Engineer: What is the target?

Analyst: It is YigI, a medium/long-chain acyl-CoA thioesterase from Pseudomonadota. The site is a set of strands and their neighbouring loops. All structures and binding outcomes here are computed, not measured.

Engineer: The target sequence is: MTEASKEEKLREWLATGPFQEFLGLELISSDLEKKELVLRLPYKPEFERLPDTGQIHGGVTSALIDVAGDFALIMSLERPIPTINLRIDYLSMGVNTDLIATSRVVRAGRSIGVVDVTVTDESEKIIAVGRGCYSTLDR

The starting design, a 93-residue minibinder, is: VKDILYRLADYLGDDEIYDIVEESDDDEELLDNLADYLSDYYNNDEAHNQEGDAIIRHYRDNADYYGYTDEDIAEAILDHFFDDEVVDAVFDQ

How do they meet?

Analyst: The binder's helix 4 lies against the target's Pro82, Ile84, Asn85, Ile112 and Cys133. Helices 5 and 6 meet the target's Arg107, Arg110 and Arg139. Each step mutates the reference, meaning the best binder design so far.

Engineer: The first mutation is E75L, in helix 5. Glu75 forms a salt bridge with the target's Arg110 and a hydrogen bond to its Ser111.

Analyst: Computed binding goes up, making this the reference. Leu75 rests against the same residues without those polar bonds, while the binder's Asp79 gains a hydrogen bond to Ser111 and loses one to the Ile112 backbone. Nonpolar contact with the arginine's stem may be worth more than an exposed salt bridge.

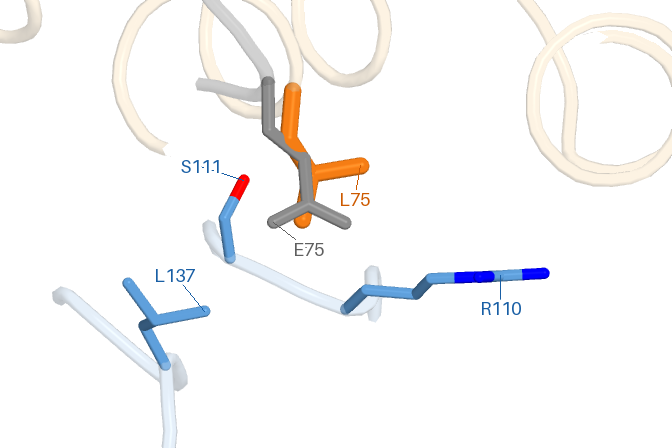
E75L beside Arg110 and Ser111, with the old side chain gray, the new one orange and target residues blue. Dashes in these pictures mark polar contacts in a single prediction; the discussion ignores those that don't recur across predictions.

Engineer: What about Y59I, in helix 4? Tyr59 hydrogen-bonds to the target's Ser135 and Ser111 backbone, and touches Leu137.

Analyst: Predicted affinity falls sharply, and no reliable pose emerges. A short, branched isoleucine probably cannot fill the ring's space.

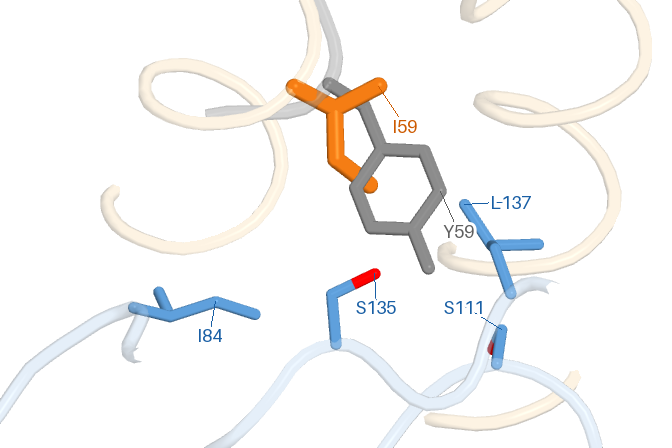
Y59I with the target's Ile84, Ser111, Ser135 and Leu137.

Engineer: D83R changes a loop residue that only grazes the target's Arg107.

Analyst: It scores below the reference, and its placement is uncertain. Putting a positive charge near Arg107 may be the cost.

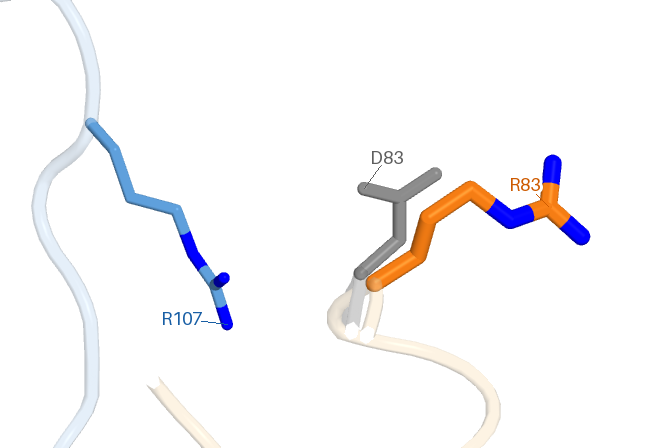
D83R near the target's Arg107.

Engineer: And A47I? Ala47, in helix 4, hardly reaches the target's Arg87.

Analyst: Computed binding is about level, so alanine stays. Ile47 does lean on Arg87, but the binder's Glu51 loses touch with the target's Cys133, perhaps cancelling any gain.

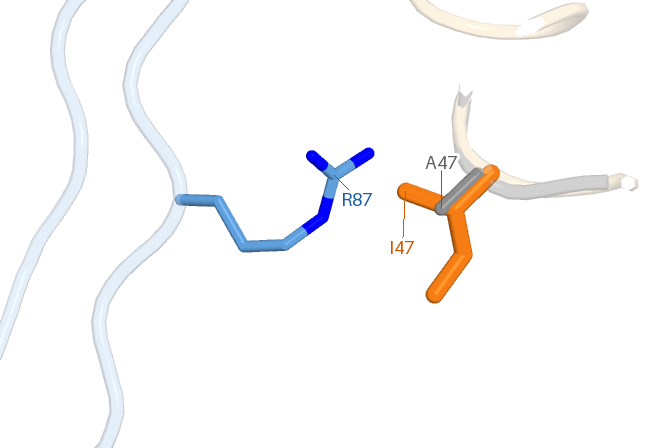
A47I beside the target's Arg87.

Engineer: E51R reverses a charge in helix 4, where Glu51 sits against the target's Cys133.

Analyst: Predicted affinity rises greatly, and this becomes the reference. Arg51 still contacts Cys133 and lies near the target's Arg131, a like charge that should repel it. Its long side chain may cover the strand better, but the contacts don't explain so large a gain.

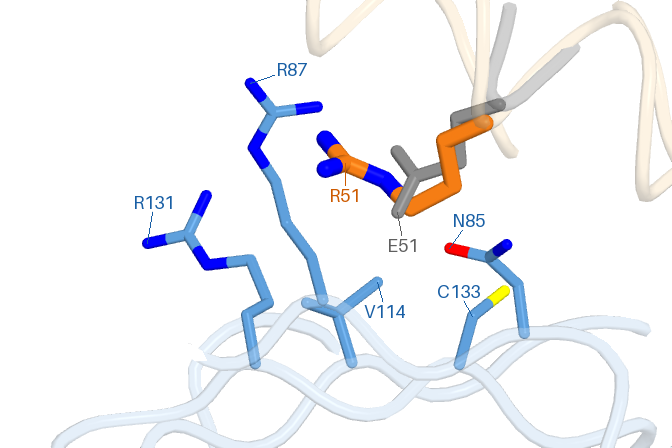
E51R among the target's Asn85, Arg87, Val114, Arg131 and Cys133.

Engineer: Next is D79W, in helix 5. Asp79 pairs with the target's Arg107, touches Gly109 and Ile112, and hydrogen-bonds to the backbone of Arg110 and Ser111.

Analyst: This is expected to be a much weaker binder, with no dependable pose. A small carboxylate suits that loop's backbone, whereas tryptophan probably crowds it and cannot pair with Arg107.

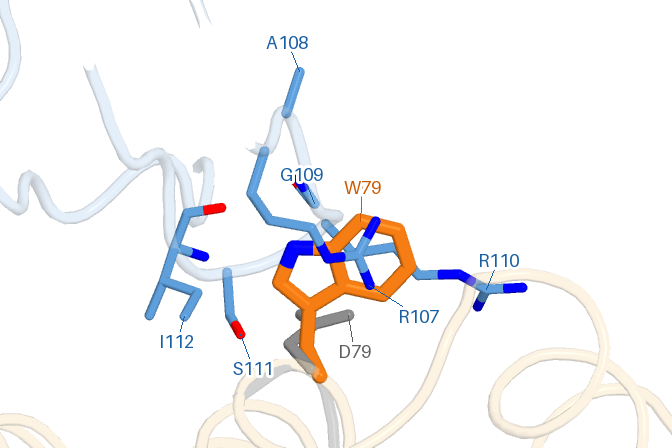
D79W overlaid on the reference pose, with the target's Arg107 through Ile112.

Engineer: How does H58F fare? His58, in helix 4, lies on the target's Pro82 and Ile84.

Analyst: It scores above the reference and replaces it. Phe58 keeps those contacts and also reaches Ser135. A nonpolar ring likely matches proline and isoleucine better than polar histidine does.

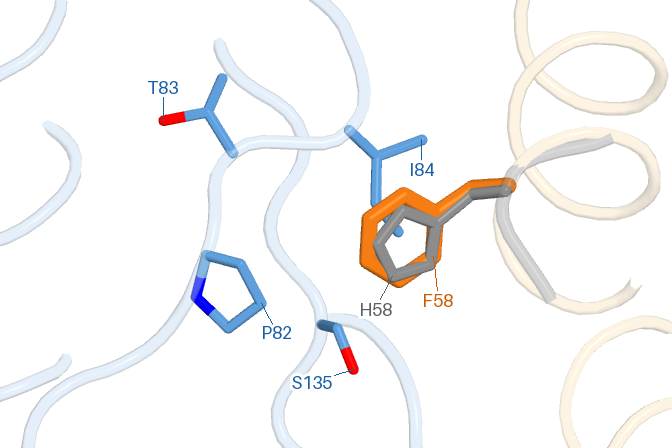
H58F with the target's Pro82, Thr83, Ile84 and Ser135.

Engineer: Q93N alters the binder's last residue, which has no lasting contact with the target.

Analyst: Predicted affinity hardly moves, and glutamine stays. Asn93 is no more engaged, so there is presumably little to gain or lose.

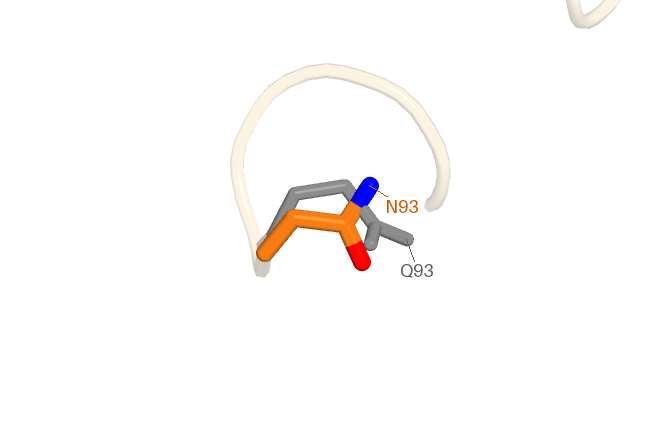
Q93N, with no target residue close enough to draw.

Engineer: Now Y59F+A76P+D79E. Tyr59 bonds to the target's Ser111 and Ser135, Ala76 bonds to Ser111 through its backbone, and Asp79 holds the loop from Arg107 to Ile112.

Analyst: Computed binding goes far down, and the pose is unresolved. Proline could distort helix 5, glutamate could be too long for the loop, and phenylalanine lacks the hydroxyl. This step cannot separate them.

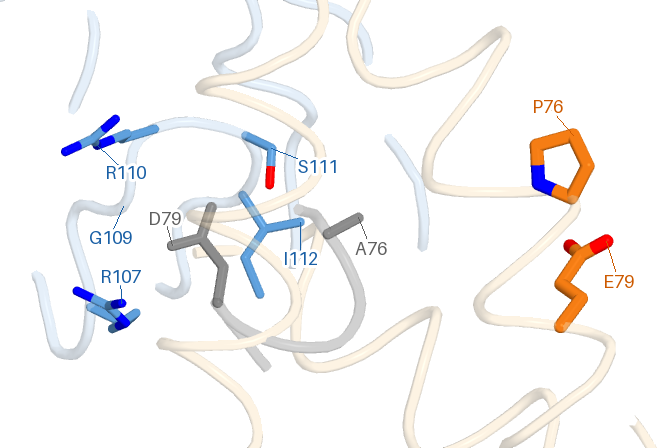
D79E and A76P overlaid on the reference pose, with the target's Arg107, Arg110, Ser111 and Ile112.

Engineer: What does Y59Q do? Again it replaces the tyrosine touching the target's Ser111, Ser135 and Leu137.

Analyst: The design scores far below the reference. Gln59 hydrogen-bonds to Ser111 but gives up Ser135 and Leu137, and the binder's Phe58 also loses Ser135. As with isoleucine, the missing ring is a plausible cause.

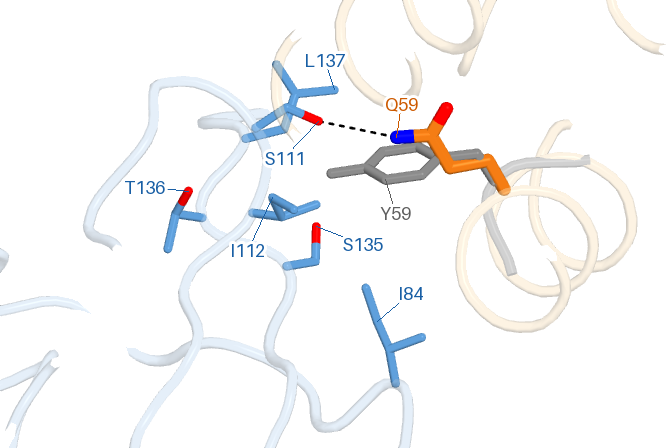
Y59Q with the target's Ser111, Ile112, Ser135 and Leu137.

Engineer: Consider A47E+Y59F+D61Y, all in helix 4. Ala47 skims the target's Arg87, Tyr59 has its bonds to Ser111 and Ser135, and Asp61 makes no steady contact.

Analyst: Predicted affinity rises, and all three mutations enter the reference. Glu47 rests on Arg87, though the binder's Gln50 loses its hydrogen bond there. Phe59 settles against the target's Ile112, and Tyr61 stays unengaged. No single mutation can take the credit, but the Tyr59 hydroxyl appears dispensable here when the ring remains.

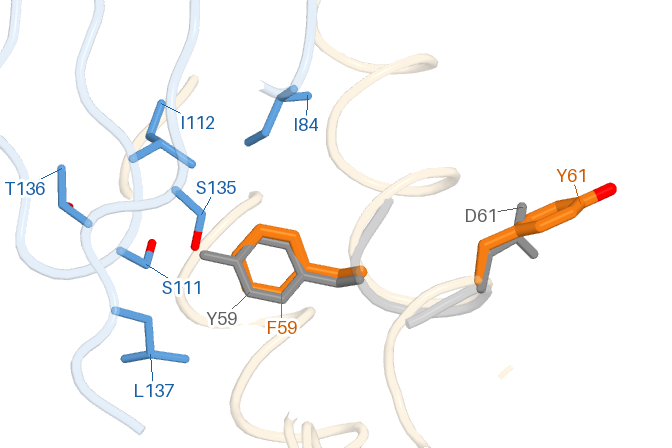
Y59F and D61Y, with the target's Ile84, Ser111, Ile112, Ser135 and Leu137.

Engineer: I20L is in helix 2, where Ile20 has no regular contact with the target.

Analyst: Computed binding is essentially unchanged, so isoleucine remains. Leu20 makes no contact either, as expected of a conservative swap off the interface.

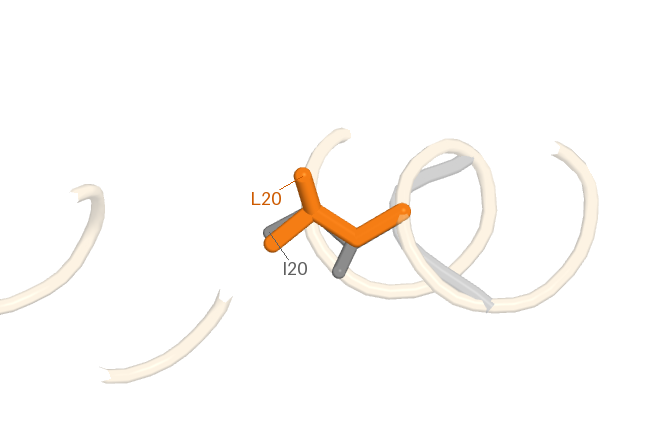
I20L, with no target residue in drawing range.

Engineer: And D72Y? Asp72, in helix 5, touches the target's Leu137 and forms a salt bridge with Arg139.

Analyst: Predicted affinity falls steeply, leaving no trustworthy pose. Tyrosine removes the charge pairing and adds bulk, and either could be responsible.

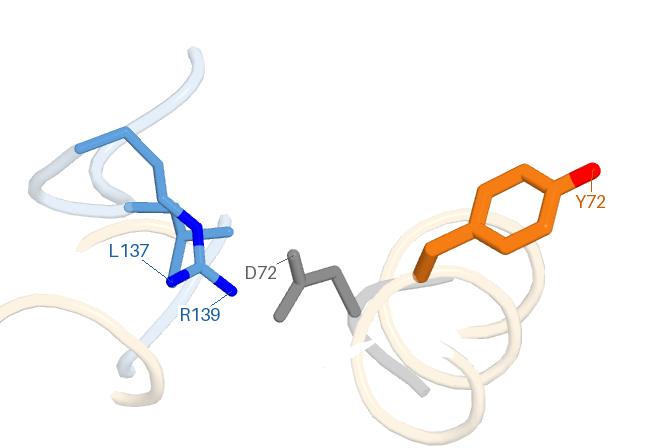
D72Y overlaid on the reference pose, with the target's Leu137 and Arg139.

Engineer: E47D shortens the acid that lies against the target's Arg87.

Analyst: It scores about even with the reference, which keeps Glu47. Asp47 holds the contact and adds a salt bridge to Arg87. Given the isoleucine result too, this position seems tolerant.

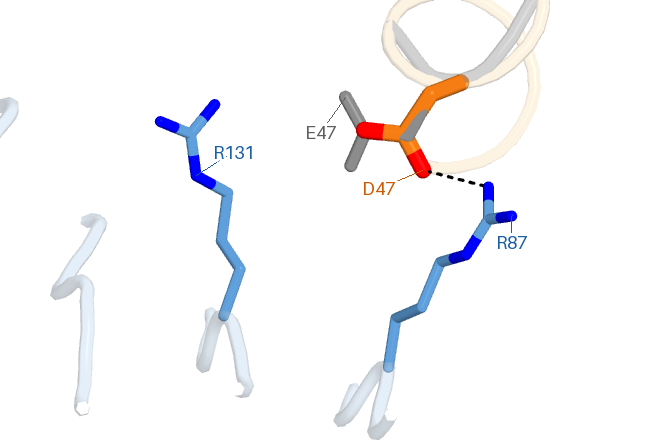
E47D with the target's Arg87 and Arg131.

Engineer: Then E16I+R51E+L75E. Glu16, in helix 2, is off the interface, Arg51 contacts the target's Cys133, and Leu75 lies on Arg110 and Ser111.

Analyst: A much weaker binder is expected. Ile16 stays out of contact, Glu51 touches Cys133, and Glu75 recovers its salt bridge and hydrogen bond. Meanwhile the binder's Ala76 and Asp79 each lose a bond to Ser111. Undoing two earlier gains probably accounts for the drop, though their shares are unknown.

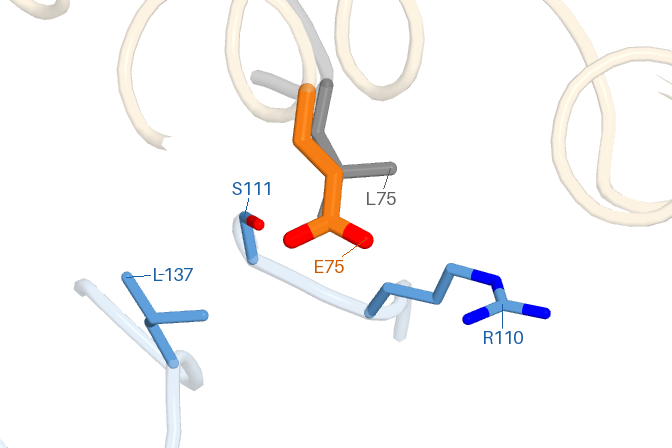
L75E with the target's Arg110, Ser111 and Leu137.

Engineer: What about R51D+F58L+F59W? Arg51 meets the target's Cys133, Phe58 covers Pro82, Ile84 and Ser135, and Phe59 meets Ile112.

Analyst: Computed binding goes down heavily, with no convincing placement. Aspartate is short and acidic, leucine gives up a flat ring, and tryptophan may be too large. Any of these could disrupt the fit of helix 4.

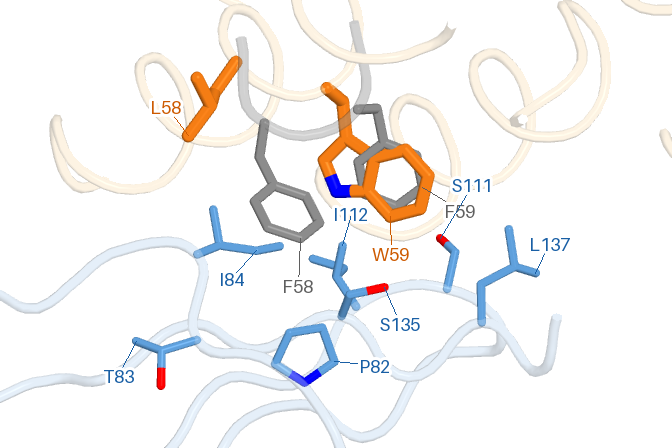
F59W and F58L overlaid on the reference pose, with the target's Pro82, Ile84, Ile112 and Ser135.

Engineer: Next, F59N+L75V+D79N. Phe59 contacts the target's Ile112, Leu75 contacts Arg110 and Ser111, and Asp79 pairs with Arg107 while bonding to the loop.

Analyst: It scores well below the reference, and its pose cannot be trusted. The design loses a ring at 59, reach at 75 and charge at 79, so the cause remains shared or uncertain.

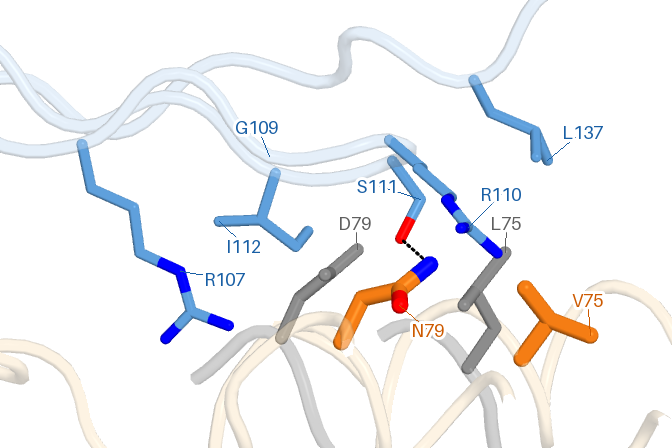
D79N and L75V with the target's Arg107, Arg110, Ser111 and Ile112.

Engineer: What does R51E do alone? Arg51 sits on the target's Cys133, near Arg131.

Analyst: Predicted affinity falls a long way, although Glu51 still touches Cys133. This mutation could therefore explain the drop with E16I+R51E+L75E by itself. Simple charge matching with Arg131 would suggest the opposite outcome.

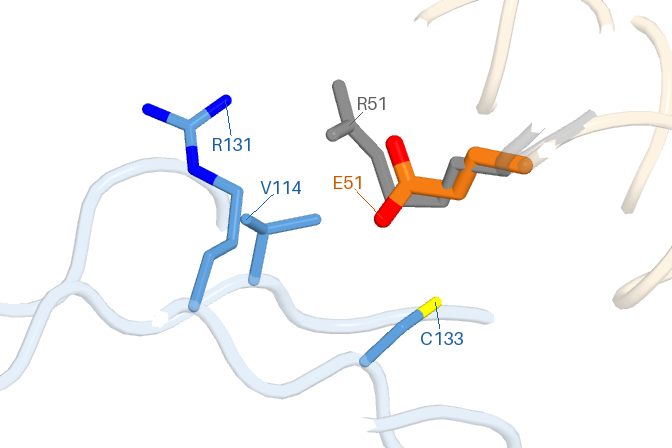
R51E with the target's Val114, Arg131 and Cys133.

Engineer: And R51A, which trims away that side chain beside the target's Cys133 and Arg131?

Analyst: Computed binding again goes sharply down. Ala51 loses Cys133 and only brushes the target's Asn85. Merely avoiding an acid is apparently not enough, so arginine's length or its charged head probably contributes something.

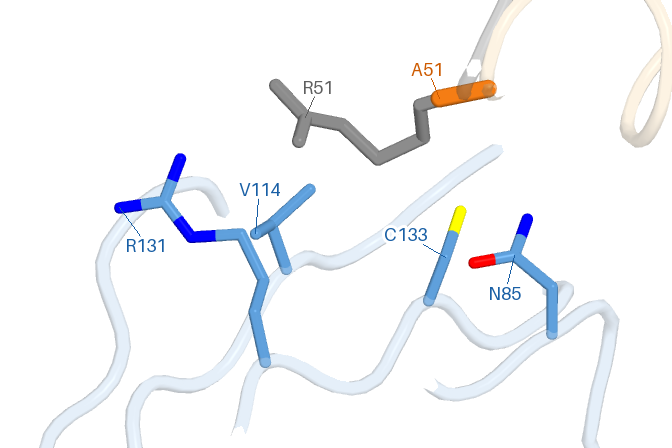
R51A with the target's Asn85, Val114, Arg131 and Cys133.

Engineer: Which design is best overall?

Analyst: The one carrying A47E+E51R+H58F+Y59F+D61Y+E75L. It is expected to be a much stronger binder than the start, and its interface is predicted with confidence.

Its sequence is: VKDILYRLADYLGDDEIYDIVEESDDDEELLDNLADYLSDYYNNDEEHNQRGDAIIRFFRYNADYYGYTDEDIALAILDHFFDDEVVDAVFDQ

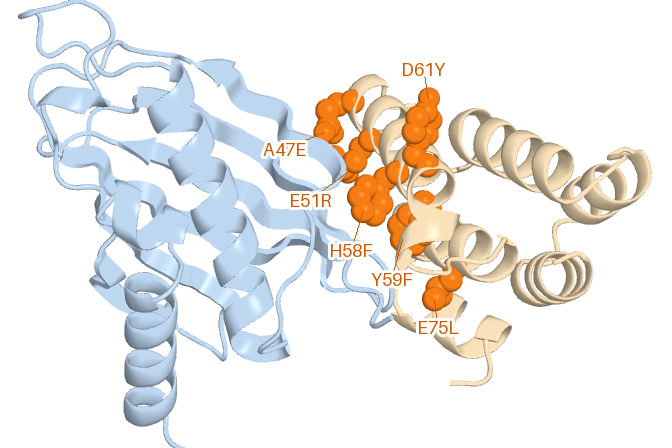
The whole final complex, with the target pale blue, the binder pale orange and the side chains that differ from the start as orange spheres.

Engineer: So what does this target want from a binder?

Analyst: Along helix 4, the predictions favor arginine at 51 over the target's Cys133, despite Arg131 nearby. They favor phenylalanine at 58 against Pro82 and Ile84, and phenylalanine or tyrosine at 59. The binder's Ala54, Ile55, Tyr66 and Tyr68 also contact the target but are untested.

In helix 5, they favor leucine at 75, with aspartate kept at 72 for the target's Arg139 and at 79 for Arg107 and the adjoining loop. The binder's Asp84 and Asp88, also untested, pair with Arg107 and Arg110. Position 47 is tolerant, and conservative swaps at 20 and 93 make little difference.

The predictions argue against glutamate or alanine at 51, losing the ring at 59, bulky aromatics at 72 or 79, and arginine at 83. Although the site is rich in arginine, an acid is not always the preferred partner, so each position has to be judged on its fit as well as its charge.